# Mutations in a minibinder against an SCP2 domain-containing protein

The target is an SCP2 domain-containing protein from Agaricomycetes, or possibly one domain of it.

Target sequence: MSDIKVEGFKSSETLAALATVFEAYSEDQKKAQIKKTNGIFELRVKNAEGKEAIWTIDMKTTGSVYKGGAKSKPNVTILLSDDTFQQLADGKLDGQKAFMTGKLKTKGNMMFATKLDGVLKATKTKAKL

Starting binder sequence: SGREFREVVRRARRLLREAKTERNKYIARKILITAEDVGDNPDERAELVEIGRRSIRYALAHQ

Predicted starting complex, target first:
């Protein structure tokens, strides 16, 4: 998990924090999050300099975050800017609003885009248990 | 319901034909693709009805 962070992507700091939160989950917490989300999100992020990078949030099988494309068929591939990702993570934009306004694009099941901001909020509430 | 699901699909097809912007065409296409993916799953159909109605309403208001 040491290589989630990528220079030039604010989103990679958030994704690294999310990975740490998920690693700290108990088995029951991990199972609950997987049951709630039940999806694999492949994220293709473009930064302000036009560079692109890919991460995967697997909340269907492993309950983990990793750099690179999904190792299994993702439920959704989401294309978005680094800034839009941070707005979702900060709670300033919900996933359906981002879809409707064109701030993100989807390949696959667009309904999973409405769940992305909820998954990202785990970095804000941080489990203390 | 099946009626509500078919209505959302019909409205999305009309939106795709009549949309003036690429954003609205994209919204319509994604609803239609998702409708095929959910198939006969009743829970997913109900979710698509809710999301689809909101998205179509938004698209029509912002032509």

All structures and outcomes below are computed predictions, untested by experiment.

## Trial 1: Y26Q+T34S

In the predictions, Y26Q+T34S appears to compromise binding against the starting design, which is the initial reference. On binder helix 2, Tyr26 lies against target Phe99 and Lys105 and hydrogen-bonds to Thr106, while binder Thr34 touches target Met111. The mutant cannot be placed reliably on the target, so its contacts offer no explanation, and neither mutation can be singled out. Both are dropped.

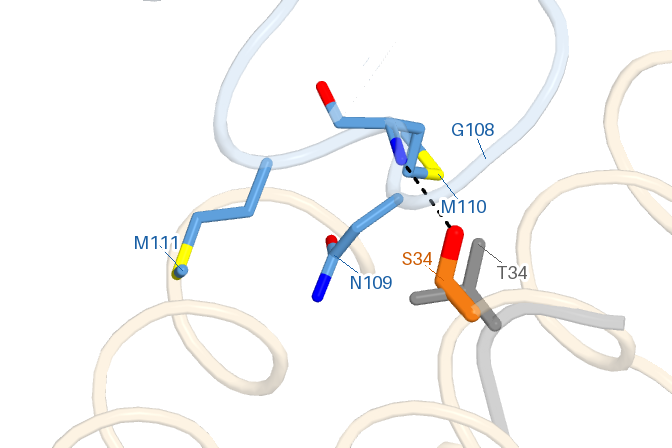
T34S near target Gly108, Asn109, Met110 and Met111, with the old side chain in gray, the new one in orange and target residues in blue. Only one of the repeated predictions is pictured each time, with dashes for its possible hydrogen bonds; only those that persist from model to model count as bonds in the text.

## Trial 2: K30S

Relative to the reference, K30S is predicted to favor complex formation by a large margin. Lys30, on binder helix 2, contacts target Phe99 and Thr106 and hydrogen-bonds to the Thr106 backbone. Serine rests against Phe99 and Met110 instead. Further along the helix, binder Ile33 now meets target Gly108, and binder Thr34 gains contact with target Asn109 and a hydrogen bond to the Met110 backbone. Removing the long side chain probably lets the helix settle against this target loop. K30S enters the reference.

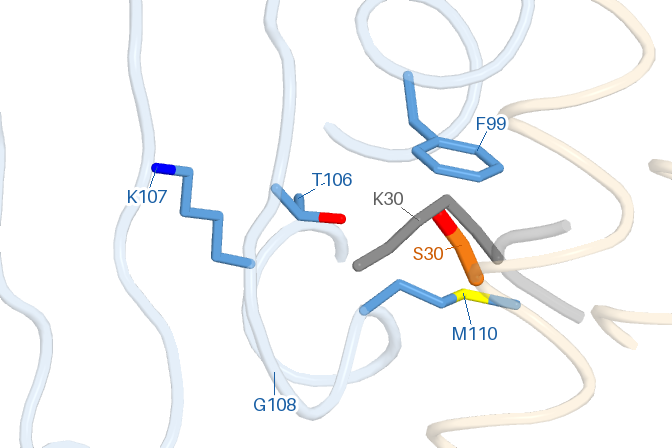
K30S with target Phe99, Thr106, Lys107, Gly108 and Met110.

## Trial 3: D37A+Y58G

Under D37A+Y58G, the interface is expected to weaken. Binder Asp37, on helix 2, hydrogen-bonds to target Asn109, and binder Tyr58, on helix 3, covers target Met100. Their small replacements only graze these partners, and the backbone of binder Ile51 loses its hydrogen bond to target Gln96. Either the polar or the hydrophobic losses could be responsible. The reference is unchanged.

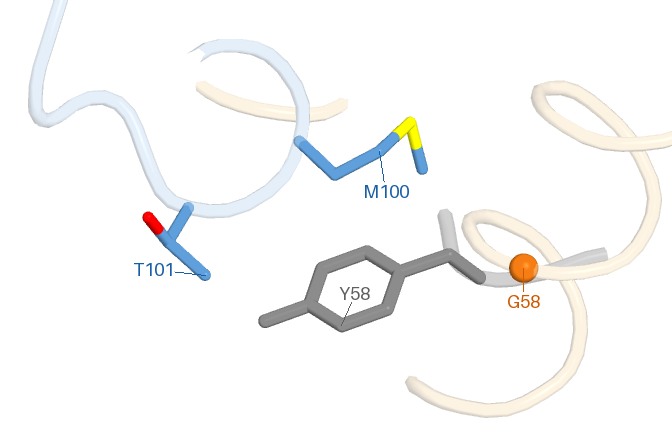
Y58G with target Met100 and Thr101.

## Trial 4: T34Q

As modelled, T34Q appears to compromise binding severely. Glutamine keeps the threonine's contacts with target Asn109 and Met111 and its hydrogen bond to the Met110 backbone. However, binder Ile33 leaves target Gly108, and binder Asp37 loses its hydrogen bond to target Asn109. The longer side chain may hold its neighbors away from the loop. Thr34 is retained.

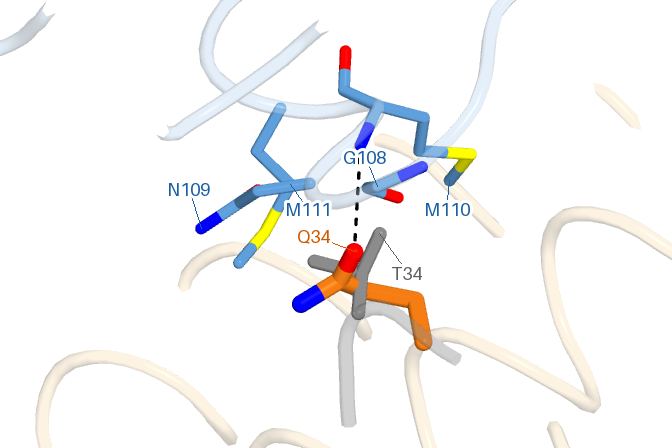
T34Q with target Gly108, Asn109, Met110 and Met111.

## Trial 5: R23N

Compared with the reference, R23N seems to favor the modelled complex. Arg23, on binder helix 2, leans on target Thr101, whereas asparagine hydrogen-bonds to the backbone of target Met100. A short, neutral amide plausibly suits this backbone site, and it also removes a positive charge near target Lys105. R23N joins K30S in the reference.

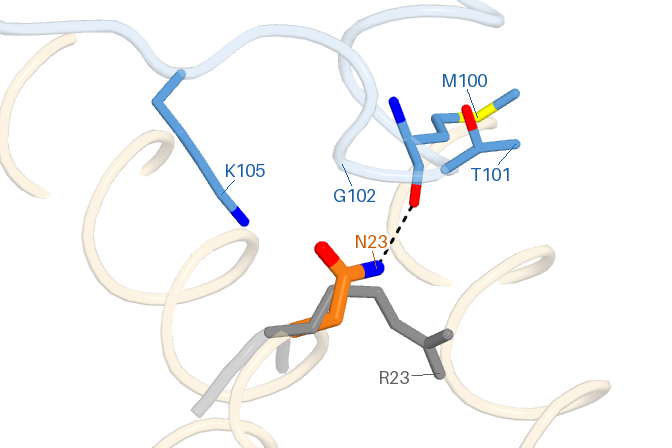
R23N with target Met100, Thr101, Gly102 and Lys105.

## Trial 6: R54W+Y58R

With R54W+Y58R, the predicted interface becomes weaker. On binder helix 3, Arg54 hydrogen-bonds to target Gln96; tryptophan touches Gln96 and Met100 but lacks that bond. At binder position 58, arginine still contacts target Met100, although it may suit methionine less well than an aromatic ring does. The two effects are not separated, and neither mutation is kept.

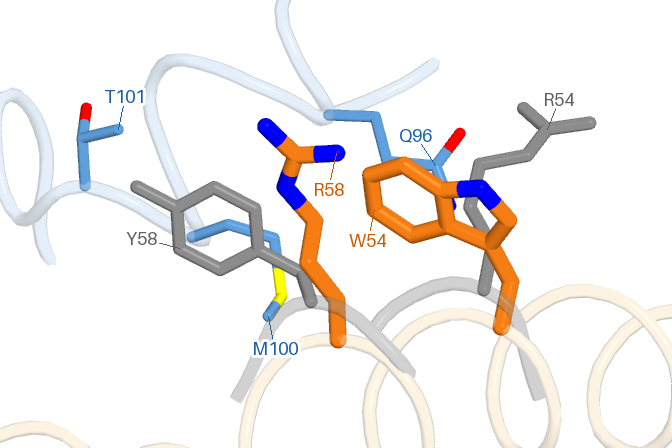
R54W+Y58R with target Gln96, Met100 and Thr101.

## Trial 7: S55H

S55H is computed to impair binding greatly. Ser55, on binder helix 3, hydrogen-bonds to target Gln96 and sits against Met100. Histidine gives up that bond while touching target Gln96, Phe99, Met100 and Met110, and binder Ile31 also reaches Met110. The added contacts may reflect crowding, with a bulky polar ring lodged among mostly hydrophobic groups. Ser55 stays.

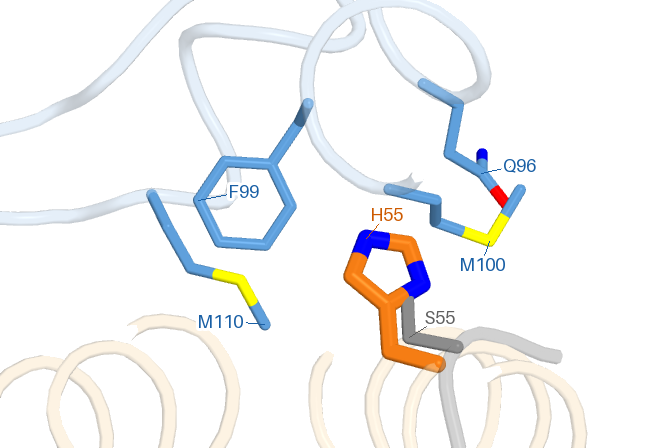
S55H with target Gln96, Phe99, Met100 and Met110.

## Trial 8: S30A

Relative to the reference, S30A is predicted to leave complex formation essentially unaffected. Alanine contacts target Phe99 and Met110 just as serine does. This suggests that the benefit of K30S comes from small size more than from the hydroxyl group. The reference keeps Ser30.

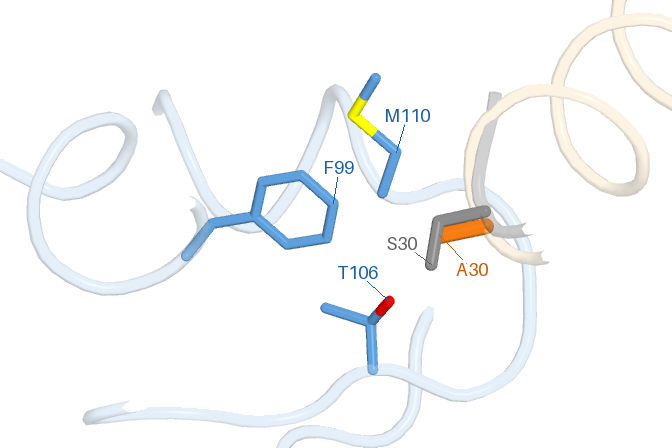
S30A with target Phe99, Thr106 and Met110.

## Trial 9: E44M

Under E44M, the modelled interface is neither stronger nor weaker. Glu44, on binder helix 3, only brushes target Met111, and methionine makes fuller contact. That may add little because binder Thr34, Glu47, Leu48 and Ile51 already surround this side chain. The mutation is not adopted.

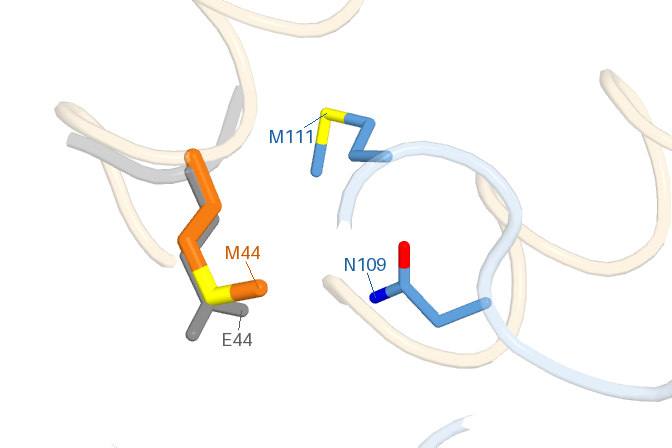
E44M with target Asn109 and Met111.

## Trial 10: N23D

In the predictions, N23D appears to compromise binding. Binder Asn23 hydrogen-bonds to the backbone of target Met100, while aspartate forms a salt bridge with target Lys105 instead. A carboxylate cannot donate a hydrogen bond as the amide can, and the ion pair apparently does not make up the loss. Asn23 is retained.

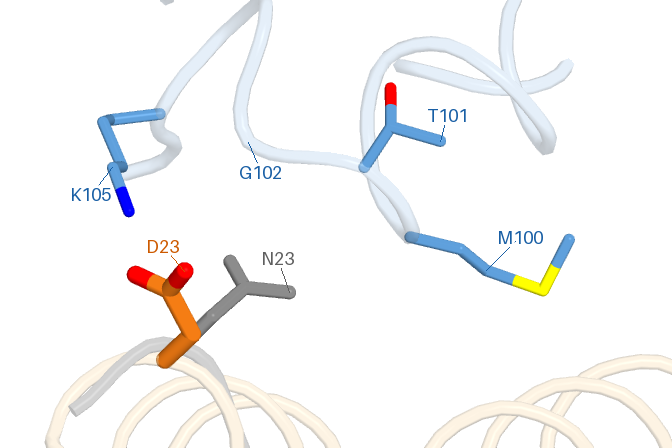
N23D with target Met100, Thr101, Gly102 and Lys105.

## Trial 11: I33E

Against the reference, I33E seems to leave predicted complex formation unchanged. Binder Ile33 rests on target Gly108, and glutamate preserves the contact while adding a hydrogen bond to its backbone. The cost of partly desolvating a charge may cancel that gain. Ile33 stays.

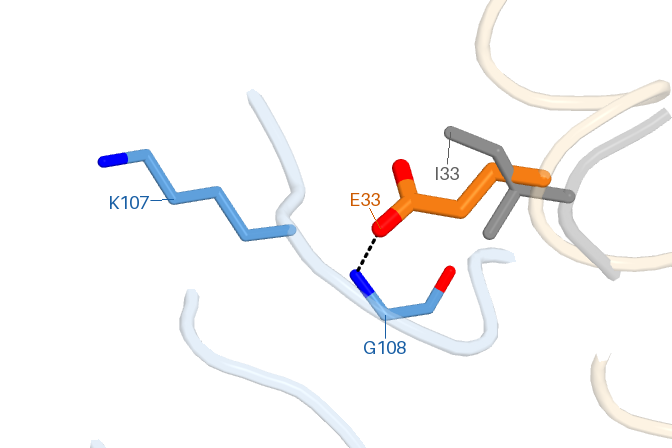
I33E with target Lys107 and Gly108.

## Trial 12: L48H

With L48H, the interface is expected to remain about as strong. Leu48, on binder helix 3, packs against target Met111, whereas histidine only skims Met110 and Met111. Binder Ile31 and Thr34 gain contact with target Met110, which may compensate. The reference keeps Leu48.

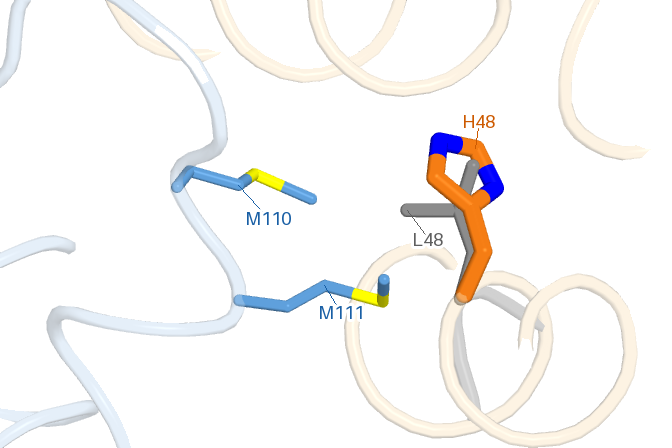
L48H with target Met110 and Met111.

## Trial 13: Y26H+R29E

As modelled, Y26H+R29E appears to boost binding. Like the tyrosine, binder His26 contacts target Phe99 and Lys105 and hydrogen-bonds to the strand backbone at Thr106. It packs against Thr106 in place of the tyrosine's other hydrogen bond, and binder Ser30 now bonds to that threonine. Binder position 29 has no lasting target contact as either arginine or glutamate. The smaller ring may fit the strand better, but the charge reversal could act at a distance on the target's lysines, so neither mutation can be credited alone. Both enter the reference.

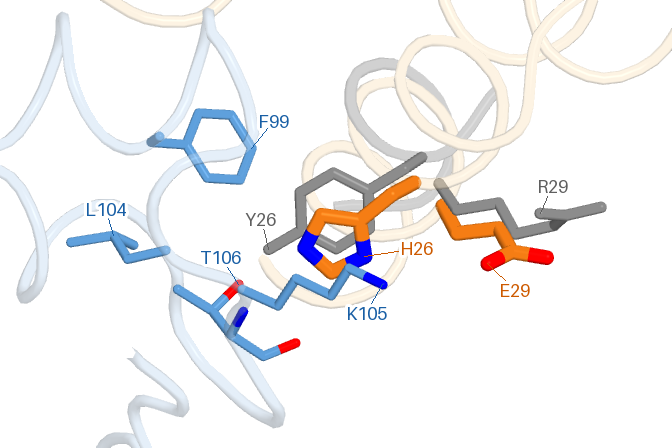
Y26H+R29E with target Phe99, Leu104, Lys105 and Thr106.

## Trial 14: T34L

Relative to the reference, T34L is predicted to disfavor complex formation strongly. Leucine still touches target Met110 and Met111, but loses the threonine's contact with Asn109 and its hydrogen bond to the Met110 backbone. Binder Ser30 also loses its bond to target Thr106, and binder Ile33 and Leu48 part from target Gly108 and Met111, respectively. As with glutamine, extra bulk seems to disturb the surrounding fit. Thr34 stays.

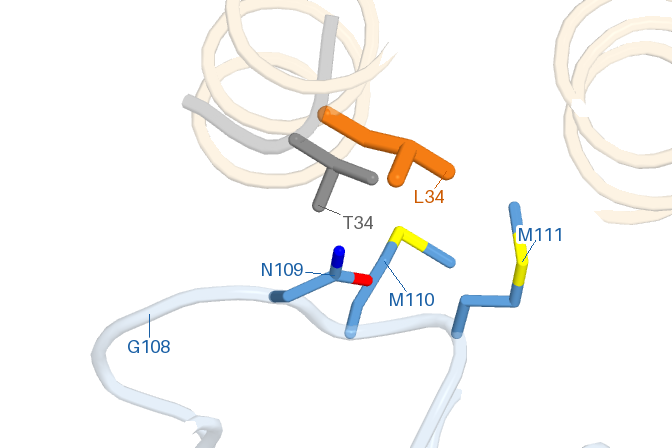
T34L with target Gly108, Asn109, Met110 and Met111.

## Trial 15: E44K

Under E44K, the computed interface neither strengthens nor weakens. Lysine, like glutamate, makes only marginal contact with target Met111, so charge seems to matter little at this peripheral position. The reference is unchanged.

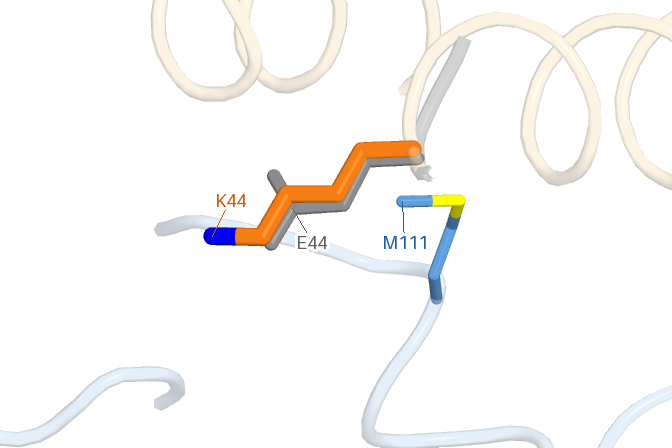
E44K with target Met111.

## Trial 16: R54P

In the predictions, R54P appears to be neutral. Binder Arg54 touches and hydrogen-bonds to target Gln96, while proline scarcely reaches Gln96 or Met100. The bond therefore seems dispensable, although the contacts do not explain why a residue that usually disrupts helices is tolerated. Arg54 is retained.

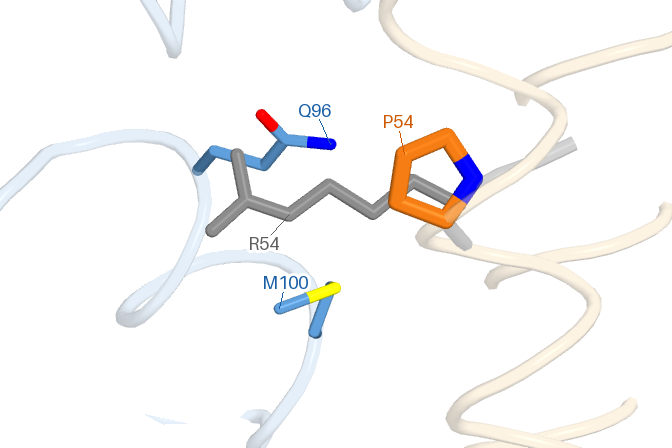
R54P with target Gln96 and Met100.

## Trial 17: E44S

Compared with the reference, E44S is expected to have no clear effect on complex formation. Serine remains at the fringe of target Met111, as glutamate does, consistent with a position that contributes little. The mutation is not carried forward.

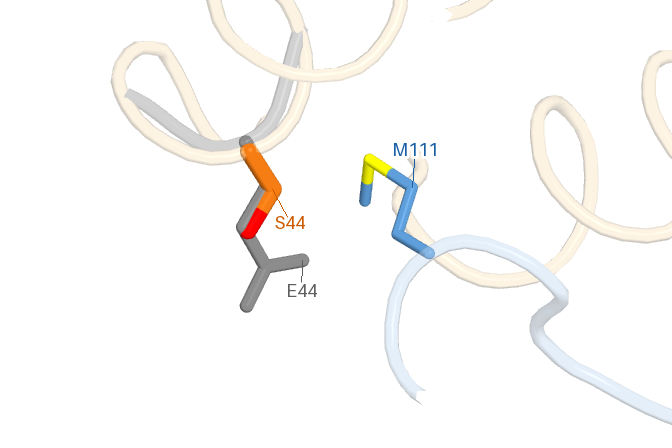
E44S with target Met111.

## R23N+Y26H+R29E+K30S

The best design in the series carries R23N+Y26H+R29E+K30S. It is predicted to bind far better than the starting design, and its interface is modelled with confidence.

Final binder sequence: SGREFREVVRRARRLLREAKTENNKHIAESILITAEDVGDNPDERAELVEIGRRSIRYALAHQ

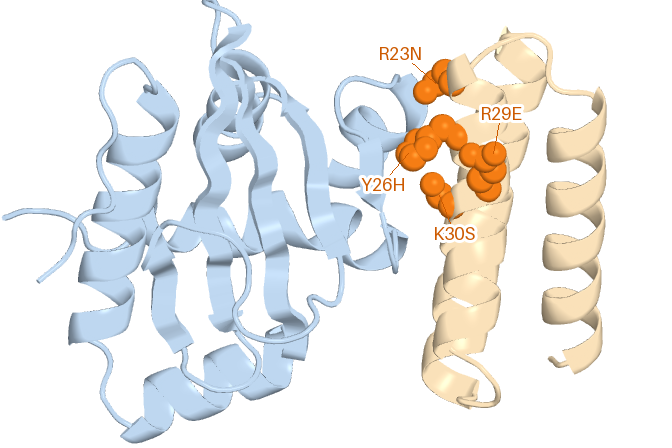
The final complex, with the target in pale blue, the binder in pale orange and the side chains that differ from the start as orange spheres.

The predictions favor a binder whose helix 2 lies close against the target, from Phe99 and Met100 across the Lys105–Thr106 strand to the Gly108–Asn109 loop. Binder position 30 does best with a small residue, serine or alanine, against target Phe99 and Met110. Binder position 34 favors a compact threonine bonded to the target Met110 backbone, and position 23 favors a neutral asparagine, here bonded to the backbones of target Met100 and Gly102. At binder position 26, a ring that can hydrogen-bond suits the strand, although histidine is tested only alongside Glu29.

On binder helix 3, the favored design places hydrophobic Ile51 against target Met110, Met111 and Thr114, and small Ser55 and aromatic Tyr58 against target Met100. Binder Ile51 is never varied, nor is Ile27, which covers target Phe99 and Met100, and support for binder Asp37 and Tyr58 comes only from paired mutations. Binder positions 33, 44, 48 and 54 tolerate the single substitutions tried, without predicted gain. The predictions argue against arginine or aspartate at binder position 23 and, above all, against long or bulky side chains at positions 30, 34 and 55.